# Mutations of a minibinder against a UPF0033 domain-containing protein

The target was a UPF0033 domain-containing protein from Rhodospirillales.

Target sequence: MSENFLDATGLKCPIPVLRARKAMKPLAIGEILEIHATDPSAELDFKNFCETTGHELISFEEQADDILVMKIKKMT

Starting minibinder sequence: SNPNRPYDDLDRIKARQSAKERAEFDRLKKEVEKSDDLDRLGRRIVRLIKKVDPGAINAANMVRRLAKKRDRKALIAILDYLVN

This is the structural model for those sequences.
Amino acid sequence: MSENFLDATGLKCPIPVLRARKAMKPLAIGEILEIHATDPSAELDFKNFCETTGHELISFEEQADDILVMKIKKMT
Amino acid sequence: SNPNRPYDDLDRIKARQSAKERAEFDRLKKEVEKSDDLDRLGRRIVRLIKKVDPGAINAANMVRRLAKKRDRKALIAILDYLVN
Repeated sequence: MSENFLDATGLKCPIPVLRARKAMKPLAIGEILEIHATDPSAELDFKNFCETTGHELISFEEQADDILVMKIKKMT
Repeated sequence: SNPNRPYDDLDRIKARQSAKERAEFDRLKKEVEKSDDLDRLGRRIVRLIKKVDPGAINAANMVRRLAKKRDRKALIAILDYLVN
């Protein structure tokens, strides 16, 4: 499985979601984008992103240094 | 039904915009990069968004908030997204 990564740490709304929308476009269905973010609103922003795009939020976890790690599967 | 969301609005604008309107967004991006009058530029961006899609209320509201906050980086990111 090819891994795709977006470093959105240090970026705030709406920039992380806009970058993720762009990064998702070349992905084949079933590919996963891993996103790192530090904006406190990122959890809600990316849940809304998945709900509106139809992509699947596979996992969400908070790691050290308040880094949010999300994995989103391309579904369309 | 799905509530209006700014990112869905942007995708519809990107899909519906003409080549002329895309060029207008690109010109606005270049102006936002160099001008201090972000409030006026924000209003111009909103006007063009509504010209392309009058129902793009959430995208328009997002641009208004960002212009009021003088968030140049975010306004550029939105325009770049629409153009590219």

All structures and binding outcomes were computed, and none was measured.

Step 1. After L66F and Y81Q, predicted binding to the target was greatly reduced, and the starting sequence remained the working design. Binder Leu66, in helix 4, had packed against target Pro14, and binder Tyr81, in helix 5, against target Leu18 and Arg21. The variant could not be placed reliably on the target. Glutamine may have lacked the broad surface needed to cover those side chains, or phenylalanine may have fitted less well than leucine.

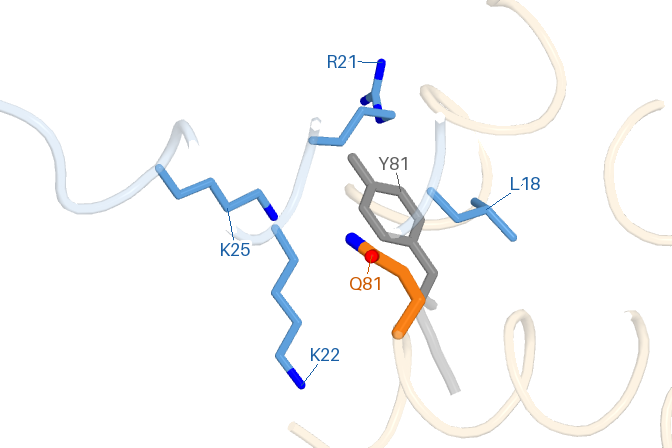
Y81Q near target Leu18, Arg21, Lys22 and Lys25, with the old side chain in gray, the new one in orange and target residues in blue. These views use one predicted model apiece and draw its polar contacts as dashes; a bond that most other predictions lack is treated as absent in the text.

Step 2. In the D8K and I45A variant, the modelled interaction was roughly preserved, and neither mutation was kept. Binder Asp8, in helix 1, had formed a salt bridge with target Arg21, whereas lysine lay against target Thr52. Binder Pro3 and Asn4 gained contacts with target Asn48, including a hydrogen bond from Asn4 to its backbone, which may have offset the lost bridge. Binder position 45, in helix 3, made no lasting target contact with either side chain.

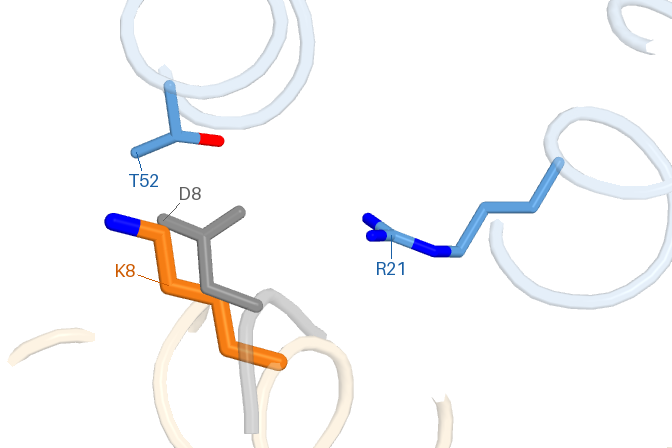
D8K with target Arg21 and Thr52.

Step 3. The L28I and K73E variant was predicted to bind about as strongly as the working design, which was retained. Binder position 28, in helix 2, had no consistent target contact before or after. Binder Lys73, in helix 5, had rested against target Ile15, which glutamate only grazed. That contact appeared to contribute little, since loosening it and reversing the charge were tolerated.

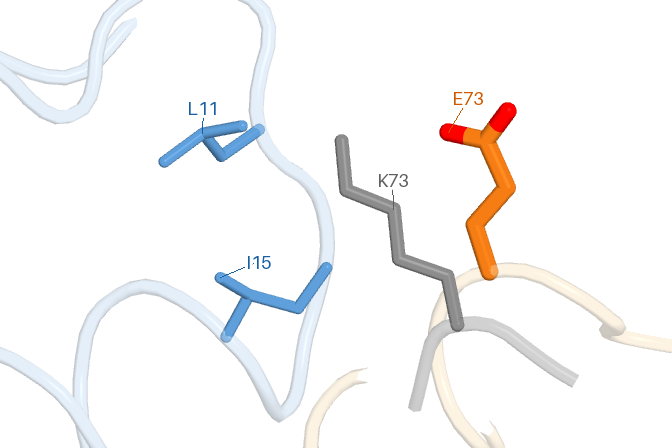
K73E beside target Leu11 and Ile15.

Step 4. Y7M with A74R gave a large loss in computed affinity and was set aside. Binder Tyr7, in helix 1, had covered target Pro14, Val17, Leu18 and Arg21, while binder Ala74, in helix 5, sat against Pro14. No dependable binding arrangement emerged. A flexible methionine may have been a poor substitute for a ring on this largely nonpolar patch, and arginine may have crowded a site suited to a small residue.

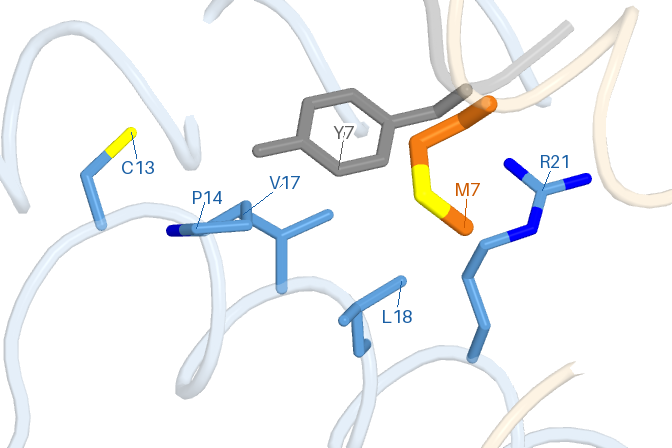
Y7M with target Pro14, Val17, Leu18 and Arg21.

Step 5. The binder carrying K14I and I78V outperformed the working design in predicted binding and replaced it. Binder Lys14, in helix 1, had held a positive charge close to target Lys25; the neutral isoleucine just brushed that residue, presumably relieving repulsion. In binder helix 5, Ile78 had packed against target Pro14, whereas Val78 lightly touched target Leu18. Binder Tyr81 also gained a hydrogen bond to target Arg21. The contributions of the two mutations were not separated.

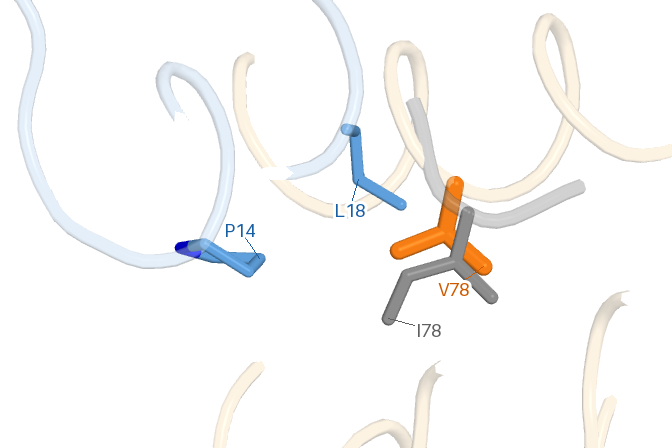
I78V near target Pro14 and Leu18.

Step 6. After Y7E and I14W, predicted binding fell sharply, and the working design stood. Binder Tyr7 had lain across target Pro14, Val17, Leu18 and Arg21, while binder Ile14 made only glancing contact with target Lys25. The variant's position on the target was uncertain. Burying a charged glutamate against nonpolar residues would be costly even with an arginine nearby, although the bulky tryptophan could also have interfered.

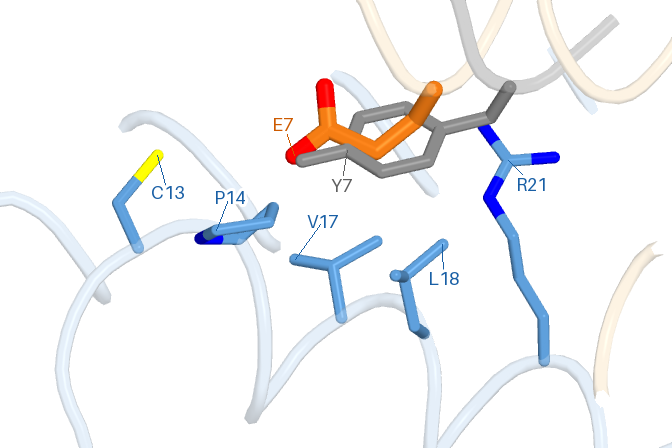
Y7E beside target Pro14, Val17, Leu18 and Arg21.

Step 7. In the Y7Q and Y81V variant, the modelled interaction was severely weakened, and both mutations were discarded. The two binder tyrosines had met target Leu18 and Arg21 from different helices, with Tyr81 also reaching target Lys22 and hydrogen bonding to Arg21. No well-defined complex was obtained. Removing both rings probably stripped much of the central packing, and the short valine had no group to replace the tyrosine hydroxyl.

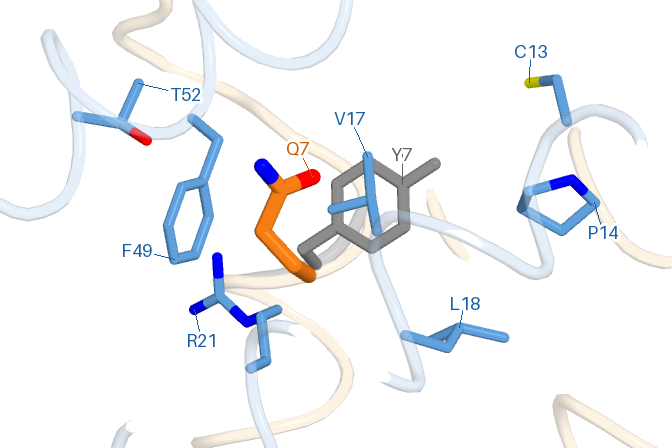
Y7Q, with the variant overlaid on the earlier design's pose, near target Pro14, Val17, Leu18, Arg21, Phe49 and Thr52.

Step 8. The R5M and Y81W variant was expected to bind far less strongly and was not kept. Binder Arg5, in helix 1, had leaned on target Thr52, and binder Tyr81 had combined packing with a hydrogen bond to target Arg21. The variant's contacts could not be assigned with confidence. Tryptophan is aromatic but larger and without a hydroxyl, so it may have been unable to fill both roles. An effect of R5M was not excluded.

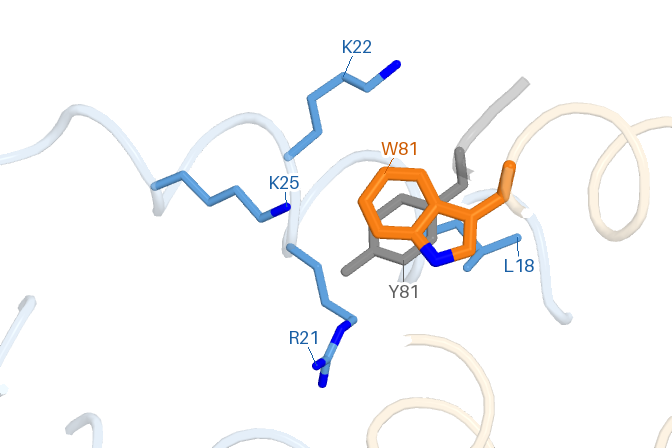
Y81W with target Leu18, Arg21, Lys22 and Lys25.

Step 9. Y7T with A74S produced a large drop in predicted affinity, leaving the working design in place. Binder Tyr7 had spanned the patch around target Val17 and Leu18, and binder Ala74 had nestled against target Pro14 and Ile15. The variant had no reliable bound orientation. Threonine was probably too short to cover the patch, while serine would have brought a polar hydroxyl to a nonpolar contact.

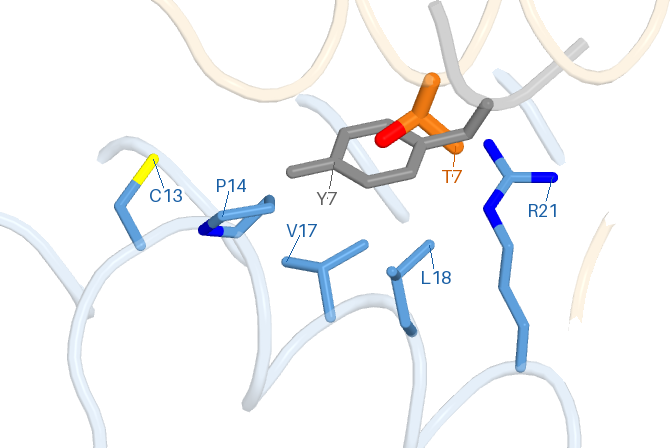
Y7T near target Pro14, Val17, Leu18 and Arg21.

Step 10. The binder carrying N2M and Y81E underperformed the working design in modelled binding and was dropped. Binder Asn2, in the N-terminal loop, had grazed target Thr52, while methionine made no persistent contact. Binder Glu81 formed salt bridges with target Arg21 and Lys25 in place of tyrosine's packing and hydrogen bond, and binder Asp8 lost its bridge to Arg21. Charge pairing may have compensated in part for the ring, but glutamate did not cover target Leu18.

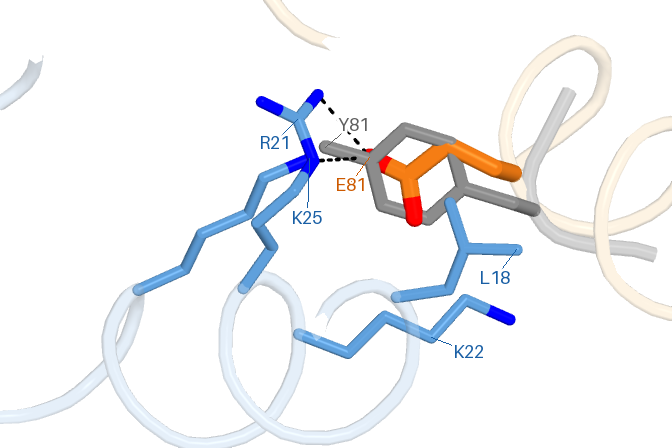
Y81E beside target Leu18, Arg21, Lys22 and Lys25.

Step 11. After L66Y and A74L, computed binding was much reduced, and neither mutation was retained. Binder Leu66 and Ala74 had both adjoined target Pro14, with Ala74 also meeting target Ile15. No trustworthy placement was found for the variant. Both mutations enlarged side chains around the same proline, making crowding a plausible cause, though either alone might have been responsible.

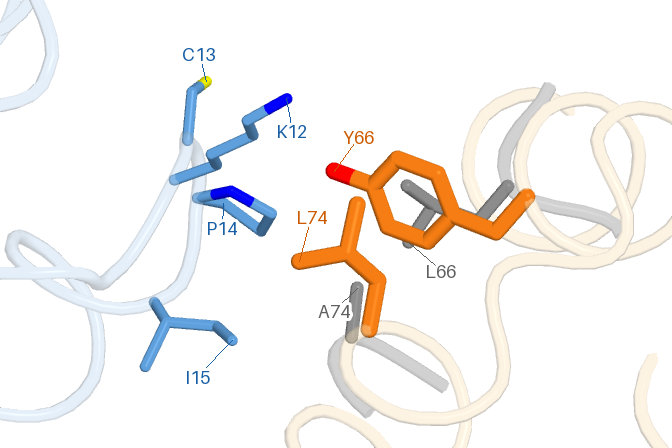
A74L and L66Y with target Lys12, Cys13, Pro14 and Ile15.

Step 12. In the D8N and D80P variant, the predicted interaction was greatly weakened, and the working design was unchanged. Binder Asp8 had paired with target Arg21, and binder Asp80, in helix 5, with target Lys22. Both charges were removed, and the bound arrangement became uncertain. Because losing Asp8 had been tolerated in step 2, D80P was the likelier cause: proline could also have distorted the helix immediately before binder Tyr81.

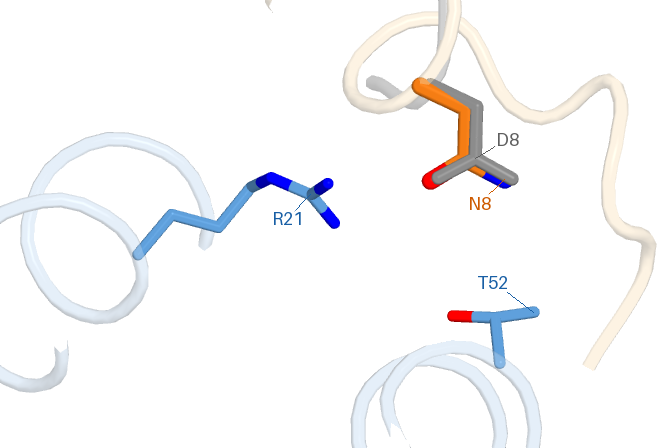
D8N, with the variant overlaid on the earlier design's pose, near target Arg21 and Thr52.

Step 13. The R5S and P6A variant was predicted to bind more strongly and became the working design. Both positions lay near the start of binder helix 1. Binder Arg5 had rested on target Thr52, whereas serine made no steady target contact, and neither did position 6 before or after. These contacts did not explain the gain. A change in backbone geometry just ahead of binder Tyr7 was one possibility.

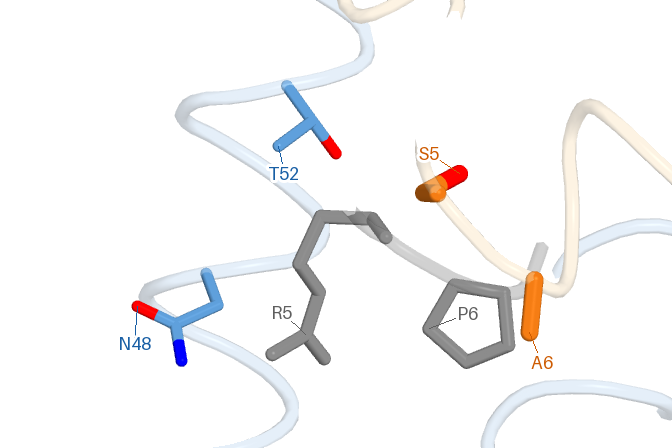
R5S and P6A with target Asn48 and Thr52.

Step 14. D11Q with Y81W brought a large loss in modelled affinity and was not carried forward. Binder Asp11, in helix 1, had formed salt bridges with target Arg21 and Lys25. Binder Tyr81 had packed against target Leu18 and Arg21 and, in this design, hydrogen bonded to Lys25. The variant could not be positioned with confidence. The result echoed step 8 and suggested that tryptophan fitted poorly, although neutralizing an acid that faced basic residues could also have been costly.

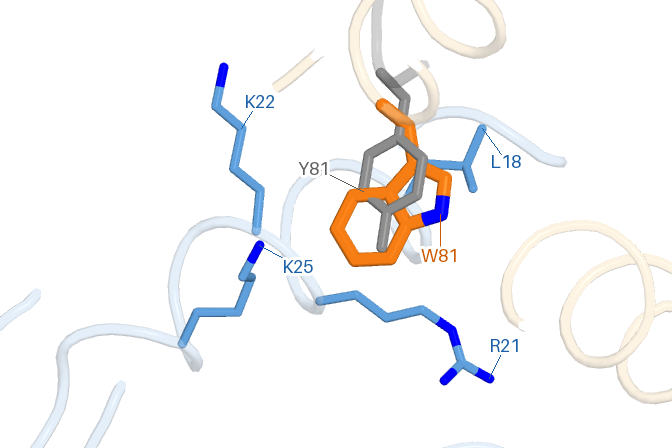
Y81W near target Leu18, Arg21, Lys22 and Lys25.

Step 15. The binder carrying P3Y and D71E surpassed the working design in predicted binding, and both mutations were kept. Binder Pro3, in the N-terminal loop, had made no lasting contact, whereas tyrosine lay against target Cys13 and Pro14. In the loop before binder helix 5, Glu71 maintained the salt bridge that aspartate had made with target Lys12. The added aromatic packing offered a plausible explanation, but the longer acid may also have contributed.

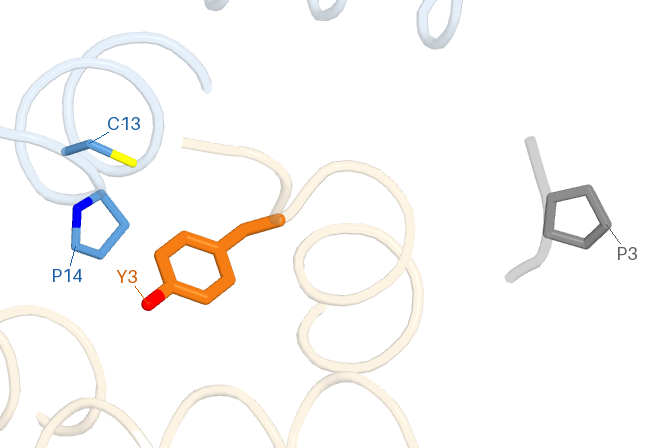
P3Y, with the old binder overlaid on the new pose, beside target Cys13 and Pro14.

Step 16. After D11S and L66F, predicted binding declined steeply, and the working design was retained. Binder Asp11 had bridged target Arg21 and Lys25, whereas serine scarcely reached Arg21. Binder Phe66 packed against target Pro14 as leucine had, but binder Met62 lost its contact with that proline, and binder Asn4 parted from target Asn48. The missing salt bridges probably mattered, and the larger ring may have displaced neighbouring packing.

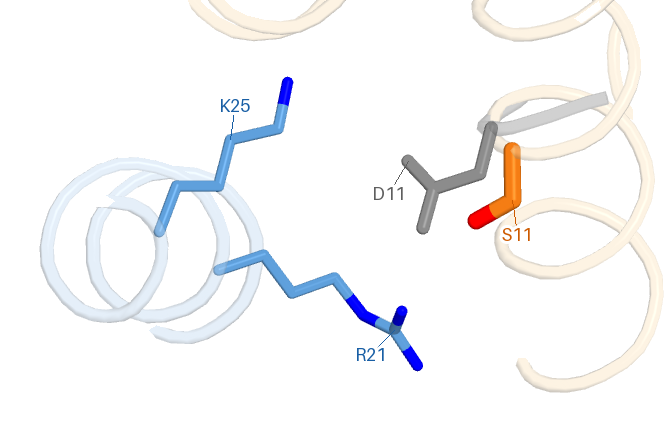
D11S with target Arg21 and Lys25.

The best design overall came from step 15 and carried P3Y, R5S, P6A, K14I, D71E and I78V. Its predicted binding was far better than that of the starting sequence, and its interface was modelled with confidence.

Final sequence: SNYNSAYDDLDRIIARQSAKERAEFDRLKKEVEKSDDLDRLGRRIVRLIKKVDPGAINAANMVRRLAKKRERKALIAVLDYLVN

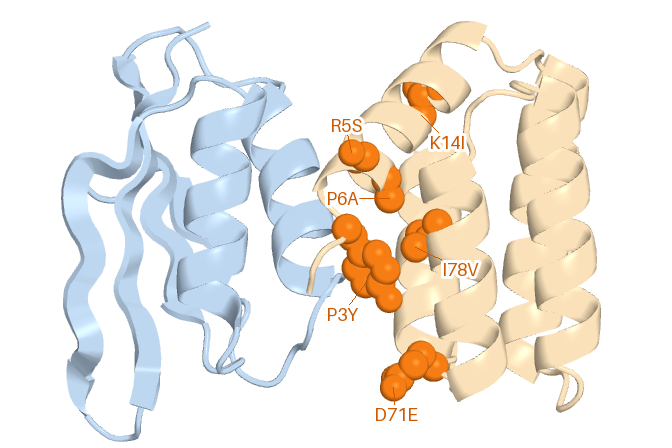
The whole final complex, with the target in pale blue, the binder in pale orange and side chains that differ from the start as orange spheres.

The predictions favored a binder that covered the nonpolar surface of target Pro14, Ile15, Val17 and Leu18 and met the adjoining basic residues with acids. Tyrosines at binder positions 7 and 81 appeared to carry the interface, both packing against target Leu18 and Arg21, with Tyr81 adding hydrogen bonds to target Arg21 and Lys25. An aromatic residue at binder position 3 and medium-sized nonpolar residues at 62 and 66 surrounded target Pro14, while small alanines at binder positions 74 and 77 accommodated target Ile15. Among the binder's acids, Asp11 paired with target Arg21 and Lys25, Glu71 with target Lys12 and Asp80 with target Lys22; the bridge from Asp8 to target Arg21 seemed more dispensable.

Because mutations came in pairs, preferences at single positions remained inferences. The predictions disfavored variants that replaced binder Tyr7 or Tyr81, enlarged position 66, made position 74 bulkier or polar, neutralized Asp11 or put proline at position 80. They favored keeping both tyrosines, preserving the close fit around target Pro14 and avoiding positive charge beside target Lys25.